The binder covers a surface of loops, a helix and a strand on a TonB C-terminal domain-containing protein from Abyssibacter. The loops offer exposed backbone and nonpolar side chains, while the helix presents a cluster of charges.

The target sequence, which may be one domain of the protein: MRRAGLIAVLAAGLAGCATSSEPLAEPVAVAPEPQTVPDVFPPLPVIDTQPLVRIAPLYPRAEARDGQQGCVSTVVLVEADGRVSAVRTVDAKPPETFESSAAKALHKWKFKPAAQRGWQPQTLHYTLSGASDQAPTCRNDWSVAELIERTGLEISE

The starting design, a minibinder of 64 residues: QRIRQKRRNDPEGLRKAAEFRELFREIGEAKGRGDRALAERLLDEGYEPFNRYWQEYIPPDEPQ

The predicted pose of the binder on its target:
């Protein structure tokens, strides 16, 4: 109970942030609740679009030196005009290795304009000299439920 | 992606793939025997050519 970390783990429910915008507010009879969490996205669909401009990532120098191969599965937020405004990692093998390289490249991509903004799965593979038979693989065929589970995004159907 | 192309049967692309496979094997061998100076020199010489080849030959969305 005086275990503040314990309370945050036990009482927070979903890691403390999933419901934070709700219990902490102390409104009055007024409906407006101005408190928001930065970088929280509204419910957005997965959209069916395709890249028009692809920028290949740079293979990170330390990983090239070490012979490290890998992959990153992402969802990118494609704006209606085709610009990428956000990248979220869905899976990475190994973790915390290629995500930055992938995100930097994906932010430069352009997609076919669509009627509305939404999430688009994109998976990048990092292989050395065509030796991809030894490389980790990452899926790109995620269901909406899987995407929600792995990213915490509000993805509409 | 107008500047990227697959060169699966391109003789130059195949030669480059073999060169970089050998480069990384040599780097690994130097590291395995503790010759960090050689491993770093090999990387210094090969890293920029490798990234140019990587960006032109292996598309990022190639299926596994």
């Amino acid at each position: 109970m005086r275990r503040a970390g314990l309370i945050a783990v036990l009482a927070a429910g979903l890691a403390g942030c999933a419901t934070s915008s709700e219990p902490l507010a102390e409104p009055v009879a007024v409906a407006p609740e101005p408190q928001t969490v930065p970088d929280v996205f509204p419910p957005l669909p997965v959209i069916d679009t395709q890249p028009l401009v692809r920028i290949a990532p740079l293979y990170p120098r330390a990983e090239a030196r070490d012979g490290q191969q890998g992959c990153v599965s992402t969802v990118v937020l494609v704006e209606a005009d085709g610009r990428v405004s956000a990248v979220r990692t869905v899976d990475a093998k190994p973790p915390e290795t290629f995500e930055s390289s992938a995100a930097k490249a994906l932010h430069k991509w352009k997609f076919k304009p669509a009627a509305q903004r939404g999430w688009q799965p994109q998976t990048l593979h990092y292989t050395l000299s065509g030796a991809s038979d030894q490389a980790p693989t990452c899926r790109n065929d995620w269901s909406v439920a899987e995407l929600i589970e792995r990213t915490g995004l509000e993805i509409s159907e | 992606q107008r500047i990227r192309q697959k060169r699966r049967n391109d003789p130059e692309g195949l030669r480059k793939a073999a060169e970089f496979r050998e480069l990384f094997r040599e780097i690994g061998e130097a590291k395995g025997r503790g010759d960090r100076a050689l491993a770093e020199r090999l990387l210094d010489e090969g890293y920029e050519p490798f990234n140019r080849y990587w960006q032109e030959y292996i598309p990022p969305d190639e299926p596994q």

The binder meets this surface with two helices and a C-terminal loop. Each mutant is made from the running best and compared with it, beginning with the starting design. All structures and binding effects here are computed, and would need experiments to confirm them.

## F50Y

The F50Y mutant will presumably bind more weakly than the running best. F50, on the binder's second helix, rests against target Y59 and L128. With tyrosine there, the binder cannot be placed reliably, so its new contacts are unknown. One plausible reading is that the added hydroxyl is crowded, or buried without a hydrogen-bond partner. F50 stays.

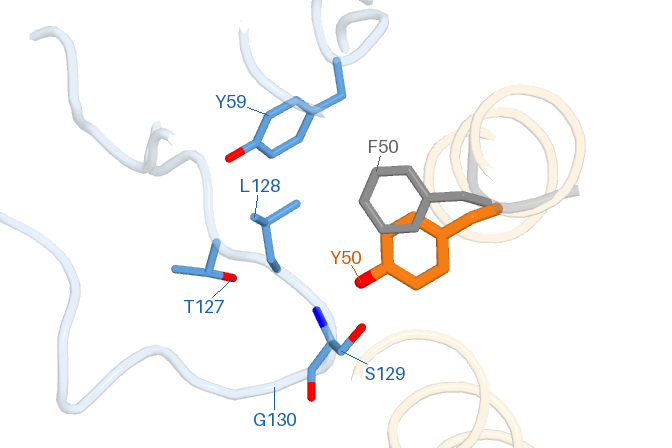
F50Y laid onto the earlier design's pose, with the old side chain in gray, the new one in orange, and target Y59, T127, L128, S129 and G130 in blue. Each close-up shows one of several predicted models, with close polar atoms joined by dashes; the discussion ignores those that don't recur across predictions.

## L43Q

L43Q is predicted to bind more loosely than the running best. Binder L43, on the second helix, lies against target R61 and R65, and the mutant has no dependable bound model. Arginine has a hydrocarbon stem beneath its charged tip, which probably suits leucine better than it suits a polar amide. L43 stays.

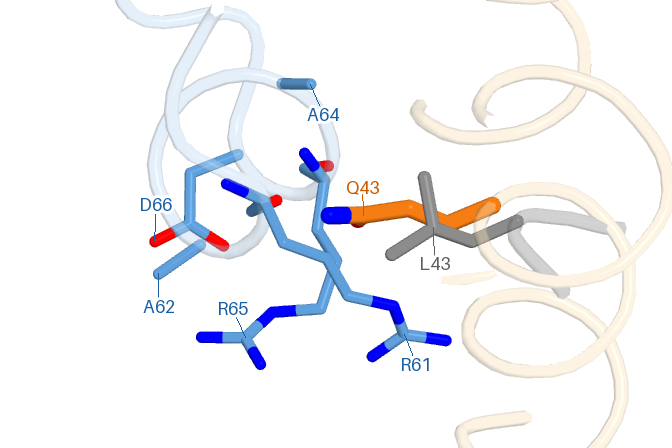
L43Q laid onto the earlier pose, near target R61, A64, R65 and D66.

## F20W

With F20W, the binder is expected to bind the target less strongly. F20, on the binder's first helix, only grazes target S129, and the mutant's placement is uncertain. So faint a contact does not explain the loss, though the larger ring might disturb the binder's own packing. The replacement is dropped.

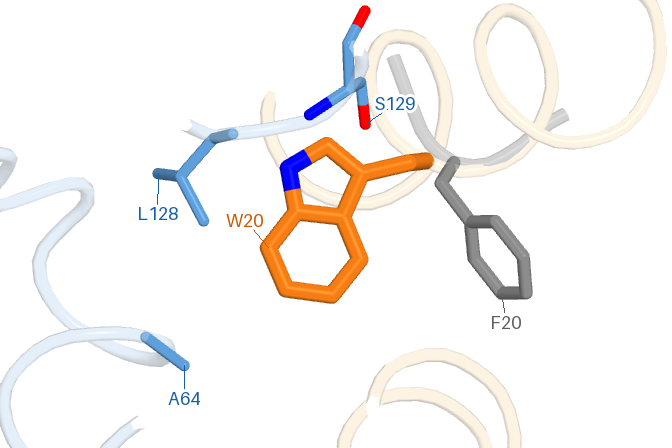
F20W laid onto the earlier pose, beside target A64, L128 and S129.

## A17I

A17I is computed to be neutral for binding. At this position on the binder's first helix, alanine and isoleucine both just brush target S129. The extra carbons apparently find nothing useful to cover, and A17 is retained.

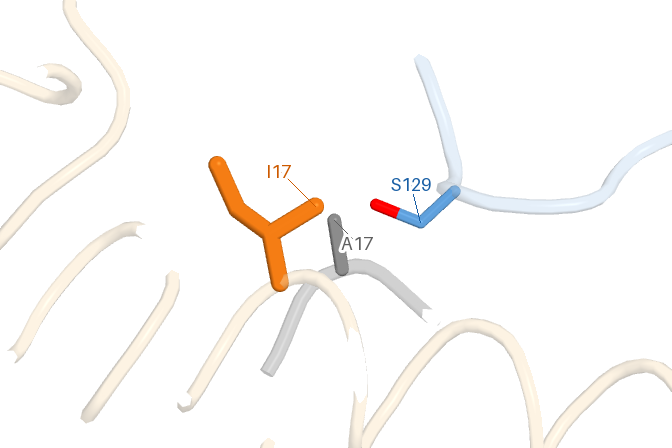
A17I beside target S129.

## F20L

The F20L mutant underperforms the running best in predicted binding. The original ring makes only glancing contact with target S129, and no trustworthy arrangement emerges for the leucine version. Since leucine is also nonpolar, hydrophobicity alone seems insufficient here, and the ring's size and shape may matter. Binder F20 stays.

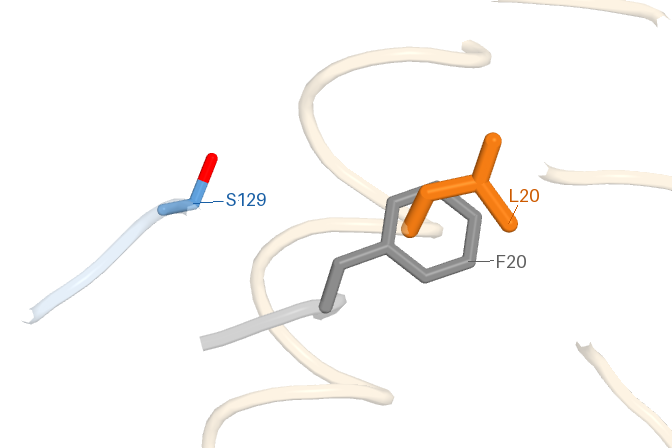
F20L beside target S129.

## D61E

D61E yields a binder predicted to grip the target about as firmly as the running best. D61, in the binder's C-terminal loop, forms a salt bridge with target R54. The longer glutamate instead reaches that residue through a backbone hydrogen bond. An exposed salt bridge competes with water, which may make it cheap to exchange. D61 is retained.

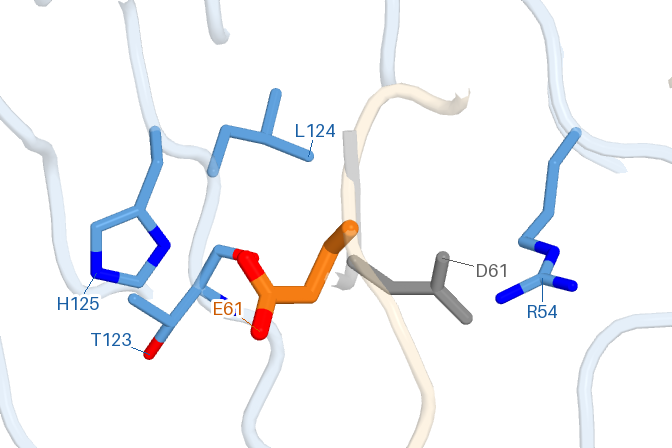
D61E with target R54, T123, L124 and H125.

## K31R

The K31R mutant is expected to show far stronger binding than the running best. Binder K31, on the first helix, forms a salt bridge with target D66. Arginine keeps that bridge and also lies against D66, although it comes close to the like charge of target R65. Elsewhere, binder D61 gains contact with target W109. Arginine's broad, flat guanidinium group plausibly adds enough contact to outweigh the repulsion. K31R is carried forward.

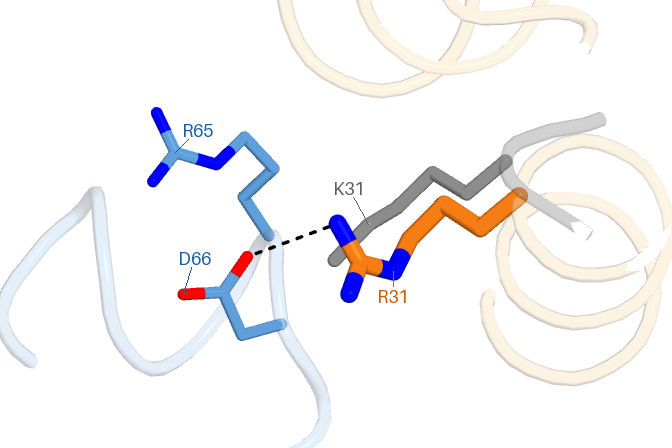
K31R with target R65 and D66.

## P60M

P60M is modelled as a looser binder than the running best. Binder P60, in the C-terminal loop, sits against target P57 and L124, and its backbone hydrogen-bonds to that of target H125. Methionine instead contacts target A56 and W109 and makes a backbone hydrogen bond to target R54.

Its neighbors shift too: binder D61 loses its packing against target R54 and W109, while binder E62 settles against target P51 and R54. Proline restricts the backbone and probably holds the loop in register with the target strand. P60 stays.

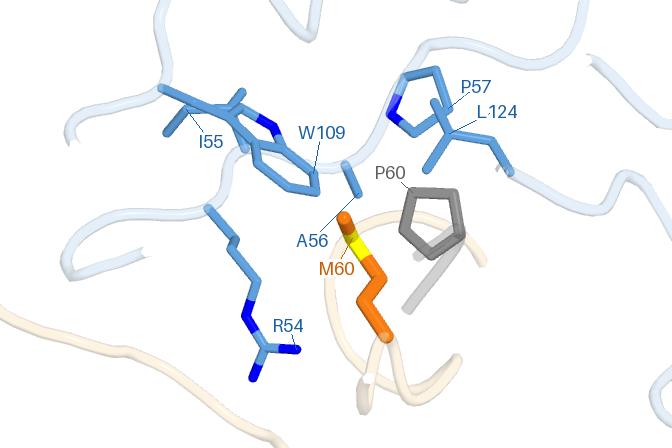
P60M with the old binder laid onto the new pose, near target R54, A56, P57, W109 and L124.

## Y47M

With Y47M, the binder is predicted to bind the target more strongly. Binder Y47, on the second helix, hydrogen-bonds to the backbone of target Y59 and R61 and leans on R61 and A64. Methionine gives up those bonds and nestles against target Y59, R61 and A64. A slimmer nonpolar side chain may fit better here, and it spares the cost of stripping water from a hydroxyl. Y47M joins K31R in the running best.

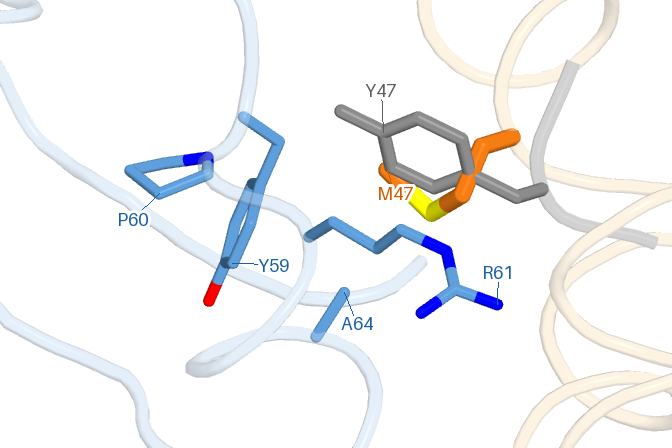
Y47M with target Y59, P60, R61 and A64.

## F20S

F20S is a large predicted loss for binding. Binder F20 still only skims target S129, and the serine mutant cannot be positioned with confidence, so direct contacts offer no explanation. Together with the tryptophan and leucine results, this suggests that phenylalanine supports the binder's own shape, a job for which a small polar residue is poorly suited. F20 stays.

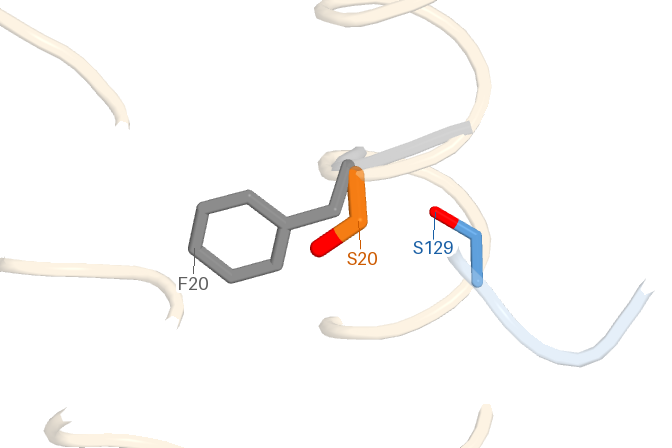
F20S laid onto the earlier pose, beside target S129.

## P60E

The P60E mutant falls far short of the running best in computed binding. Proline's contacts with target P57 and L124 and its backbone bond to target H125 disappear, and glutamate finds no lasting partner. Binder D61 also loses its salt bridge to target R54 and its contact with target W109. As with methionine, the loop probably loses its set shape, this time without substitute contacts. P60 stays.

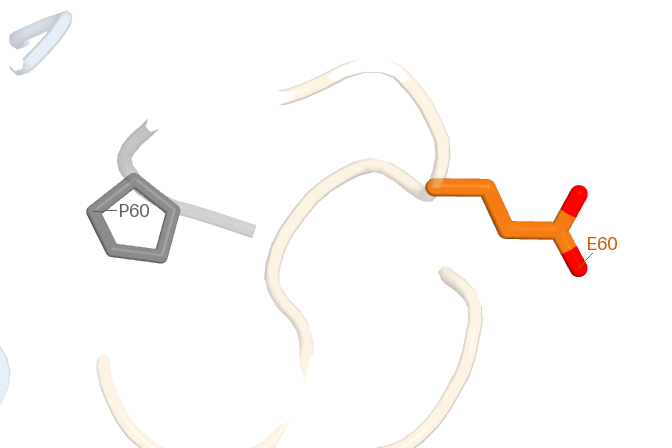
P60E with the old binder laid onto the new pose and no target residue close enough to draw.

## W54Y

W54Y gives a binder expected to hold the target about as firmly as the running best. Binder W54, on the second helix, covers target P57, Y59 and Y126 and hydrogen-bonds to the backbone of target T127. Tyrosine loses that packing but bonds to the backbone of both H125 and T127. The added polar contact may offset the smaller ring. W54 remains in the running best.

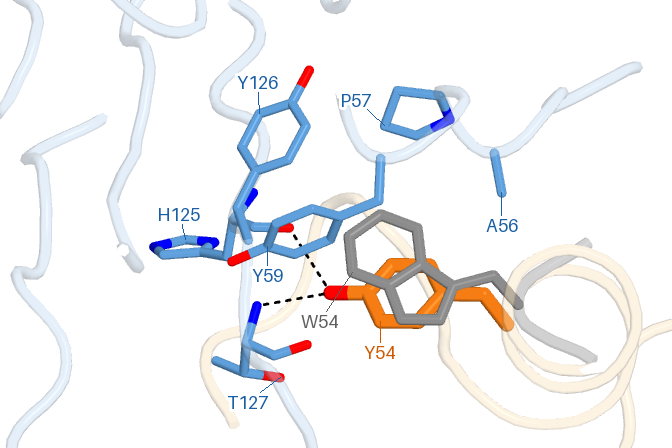
W54Y with target P57, Y59, H125, Y126 and T127.

## D61N

The D61N mutant is predicted to bind on par with the running best. Binder D61 touches target R54 and W109 and forms a salt bridge with the arginine. Asparagine keeps the W109 contact and hydrogen-bonds to target R54 and Q122. Binder E62 takes over the salt bridge, while binder P60 loses contact with target L124. These exchanges appear to cancel, and D61 is retained.

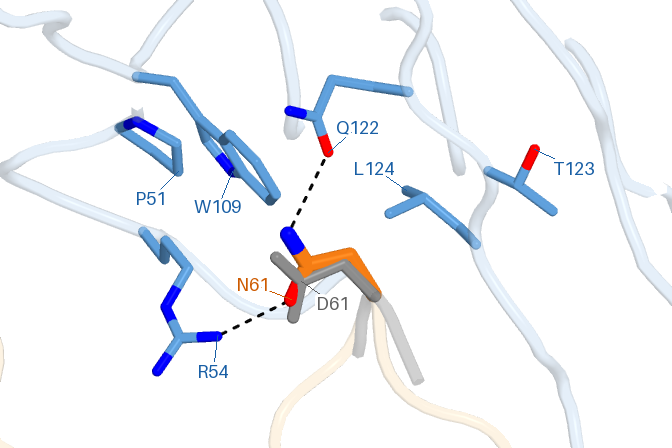
D61N with target R54, W109, Q122 and L124.

## R31Y

R31Y comes out looser than the running best in the predictions. Binder R31 lies along target R65 and D66, with a hydrogen bond to the backbone of R65 and a salt bridge to D66. Tyrosine keeps only the packing against R65. Binder N51 gains contact with target Y59, but binder F24 and M47 lose theirs with target L128 and Y59, respectively. Relief from the like charge of R65 apparently does not repay the loss of arginine's wider set of interactions. R31 stays.

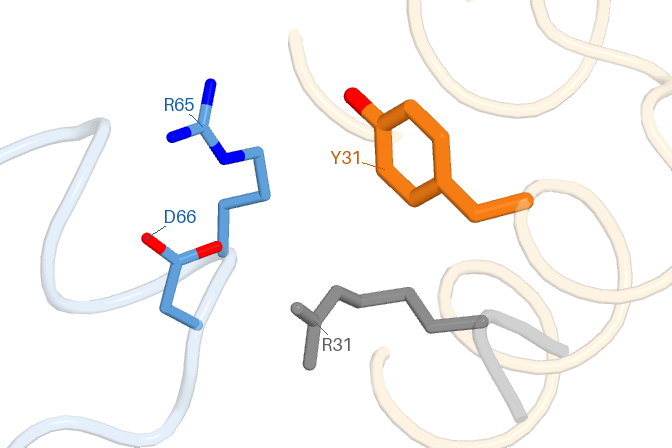
R31Y with target R65 and D66.

## I27L

With I27L, the binder is expected to bind about as strongly as before. Binder I27, on the first helix, scarcely reaches target R65, whereas leucine rests against it. Binder E40 also gains a backbone hydrogen bond to target R61. In return, binder F24 loses contact with target A64, and binder R31 loses both its salt bridge to target D66 and its close approach to the charge of R65. Gains and losses seem to balance, and I27 is retained.

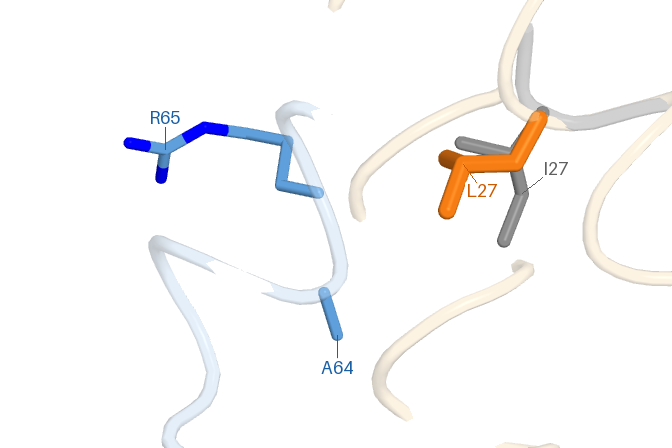
I27L with target A64 and R65.

## W54R

W54R is a predicted gain for binding. The binder's tryptophan contacts target P57, Y59 and Y126 and bonds to the backbone of target T127. Arginine keeps the Y59 contact and bonds to the backbone of P57 instead. Elsewhere, binder E40 gains a backbone hydrogen bond to target R61, binder Q55 bonds to the backbone of target R54, and binder P60 loses contact with target L124.

A long, flexible hydrogen-bond donor may suit the exposed backbone of this target loop, though the neighboring adjustments could also contribute. W54R is carried forward with K31R and Y47M.

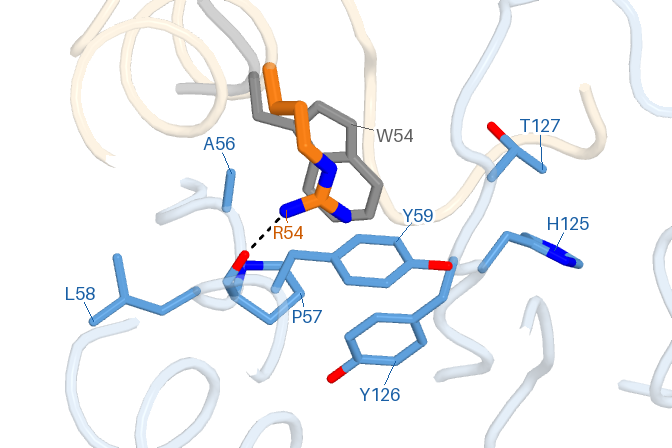
W54R with target P57, Y59, Y126 and T127.

## E62Q

The E62Q mutant is computed to perform like the running best. In the binder's C-terminal loop, glutamate and glutamine alike make only marginal contact with target H125. The charge seems to contribute little in this setting, and E62 is retained.

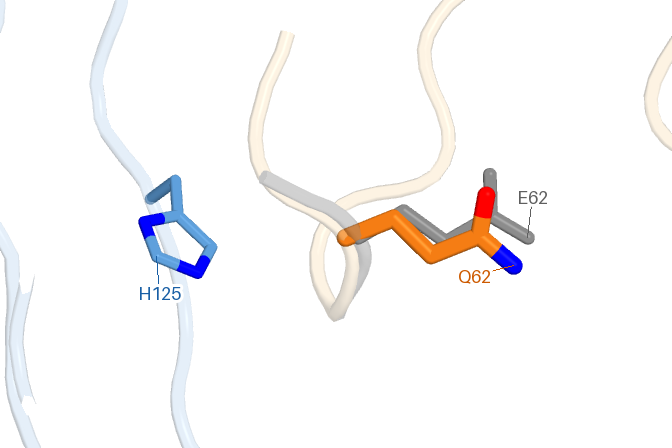
E62Q beside target H125.

## I3T

I3T yields a binder whose modelled grip is about as firm as that of the running best. I3, in a loop at the binder's N-terminus, brushes target R54 and I55, while threonine makes no persistent contact. So light a touch probably costs little to lose. I3 is retained.

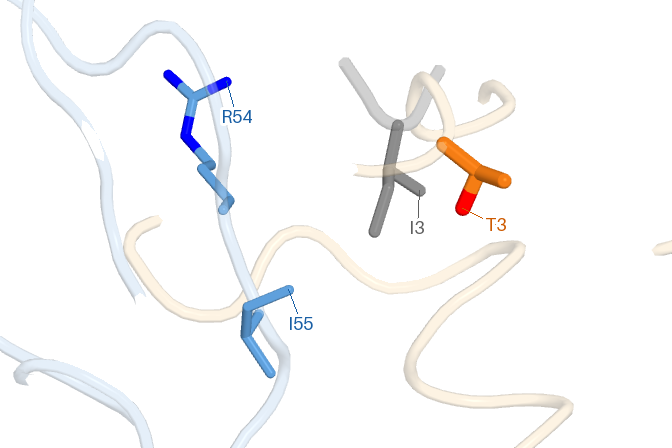
I3T with target R54 and I55.

## M47I

The M47I mutant is expected to bind on par with the running best. Binder M47 fits against target Y59, R61 and A64, which the shorter, branched isoleucine only just reaches. Binder R31 also loses its packing against target R65 and its salt bridge to target D66. The thinner contacts do not explain the unchanged outcome, but they hint that methionine's advantage over tyrosine lies in being compact and nonpolar more than in any particular contact. M47 is retained.

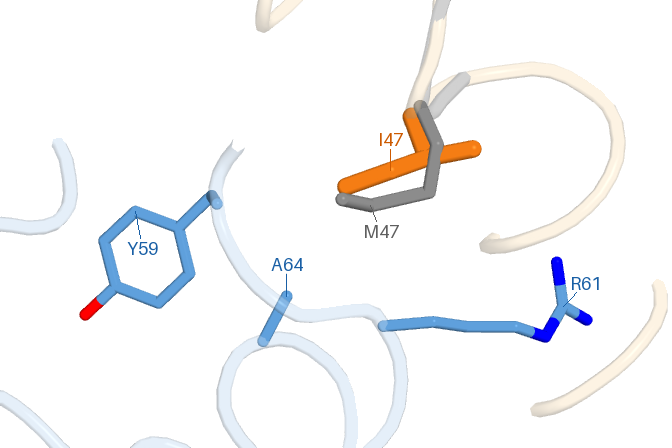
M47I with target Y59, R61 and A64.

## The design and its interface

The overall best carries K31R, Y47M and W54R. It is predicted to bind far better than the starting design, and its interface is modelled with confidence.

Its sequence: QRIRQKRRNDPEGLRKAAEFRELFREIGEARGRGDRALAERLLDEGMEPFNRYRQEYIPPDEPQ

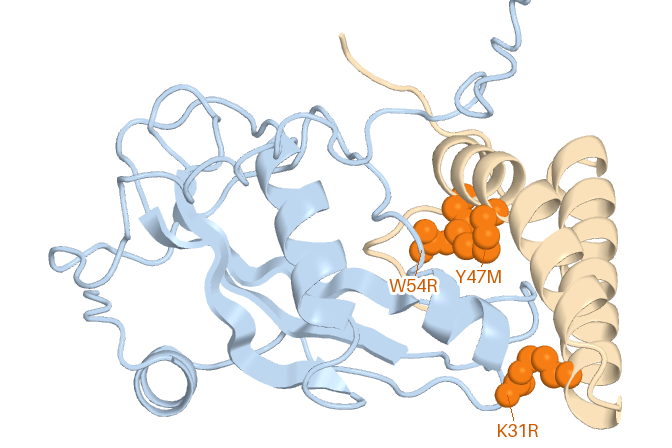
The whole final complex, with the target in pale blue, the binder in pale orange and the side chains that differ from the start as orange spheres.

Against the target's charged helix, the predictions favor arginine over lysine or tyrosine at binder position 31, where it engages target R65 and D66. They also favor nonpolar side chains along the target's arginine stems: leucine at binder position 43, and methionine or isoleucine at 47. Binder E40 and D44 form salt bridges with target R61, and binder F24 contacts target A64 and L128, though no mutant tests these residues.

Around target Y59, the predictions prefer phenylalanine at binder position 50 and arginine at 54, with the untested N51 and Q55 adding hydrogen bonds to the target backbone. They also favor keeping binder P60, which pairs with the target strand, and F20, whose role may be structural. Binder positions 3, 17, 27, 61 and 62 tolerate the replacements tried without a clear gain. On these predictions, the things to avoid are added polarity at binder positions 43 and 50, tyrosine at 31 or 47, and replacement of F20 or P60, especially by serine and glutamate, respectively.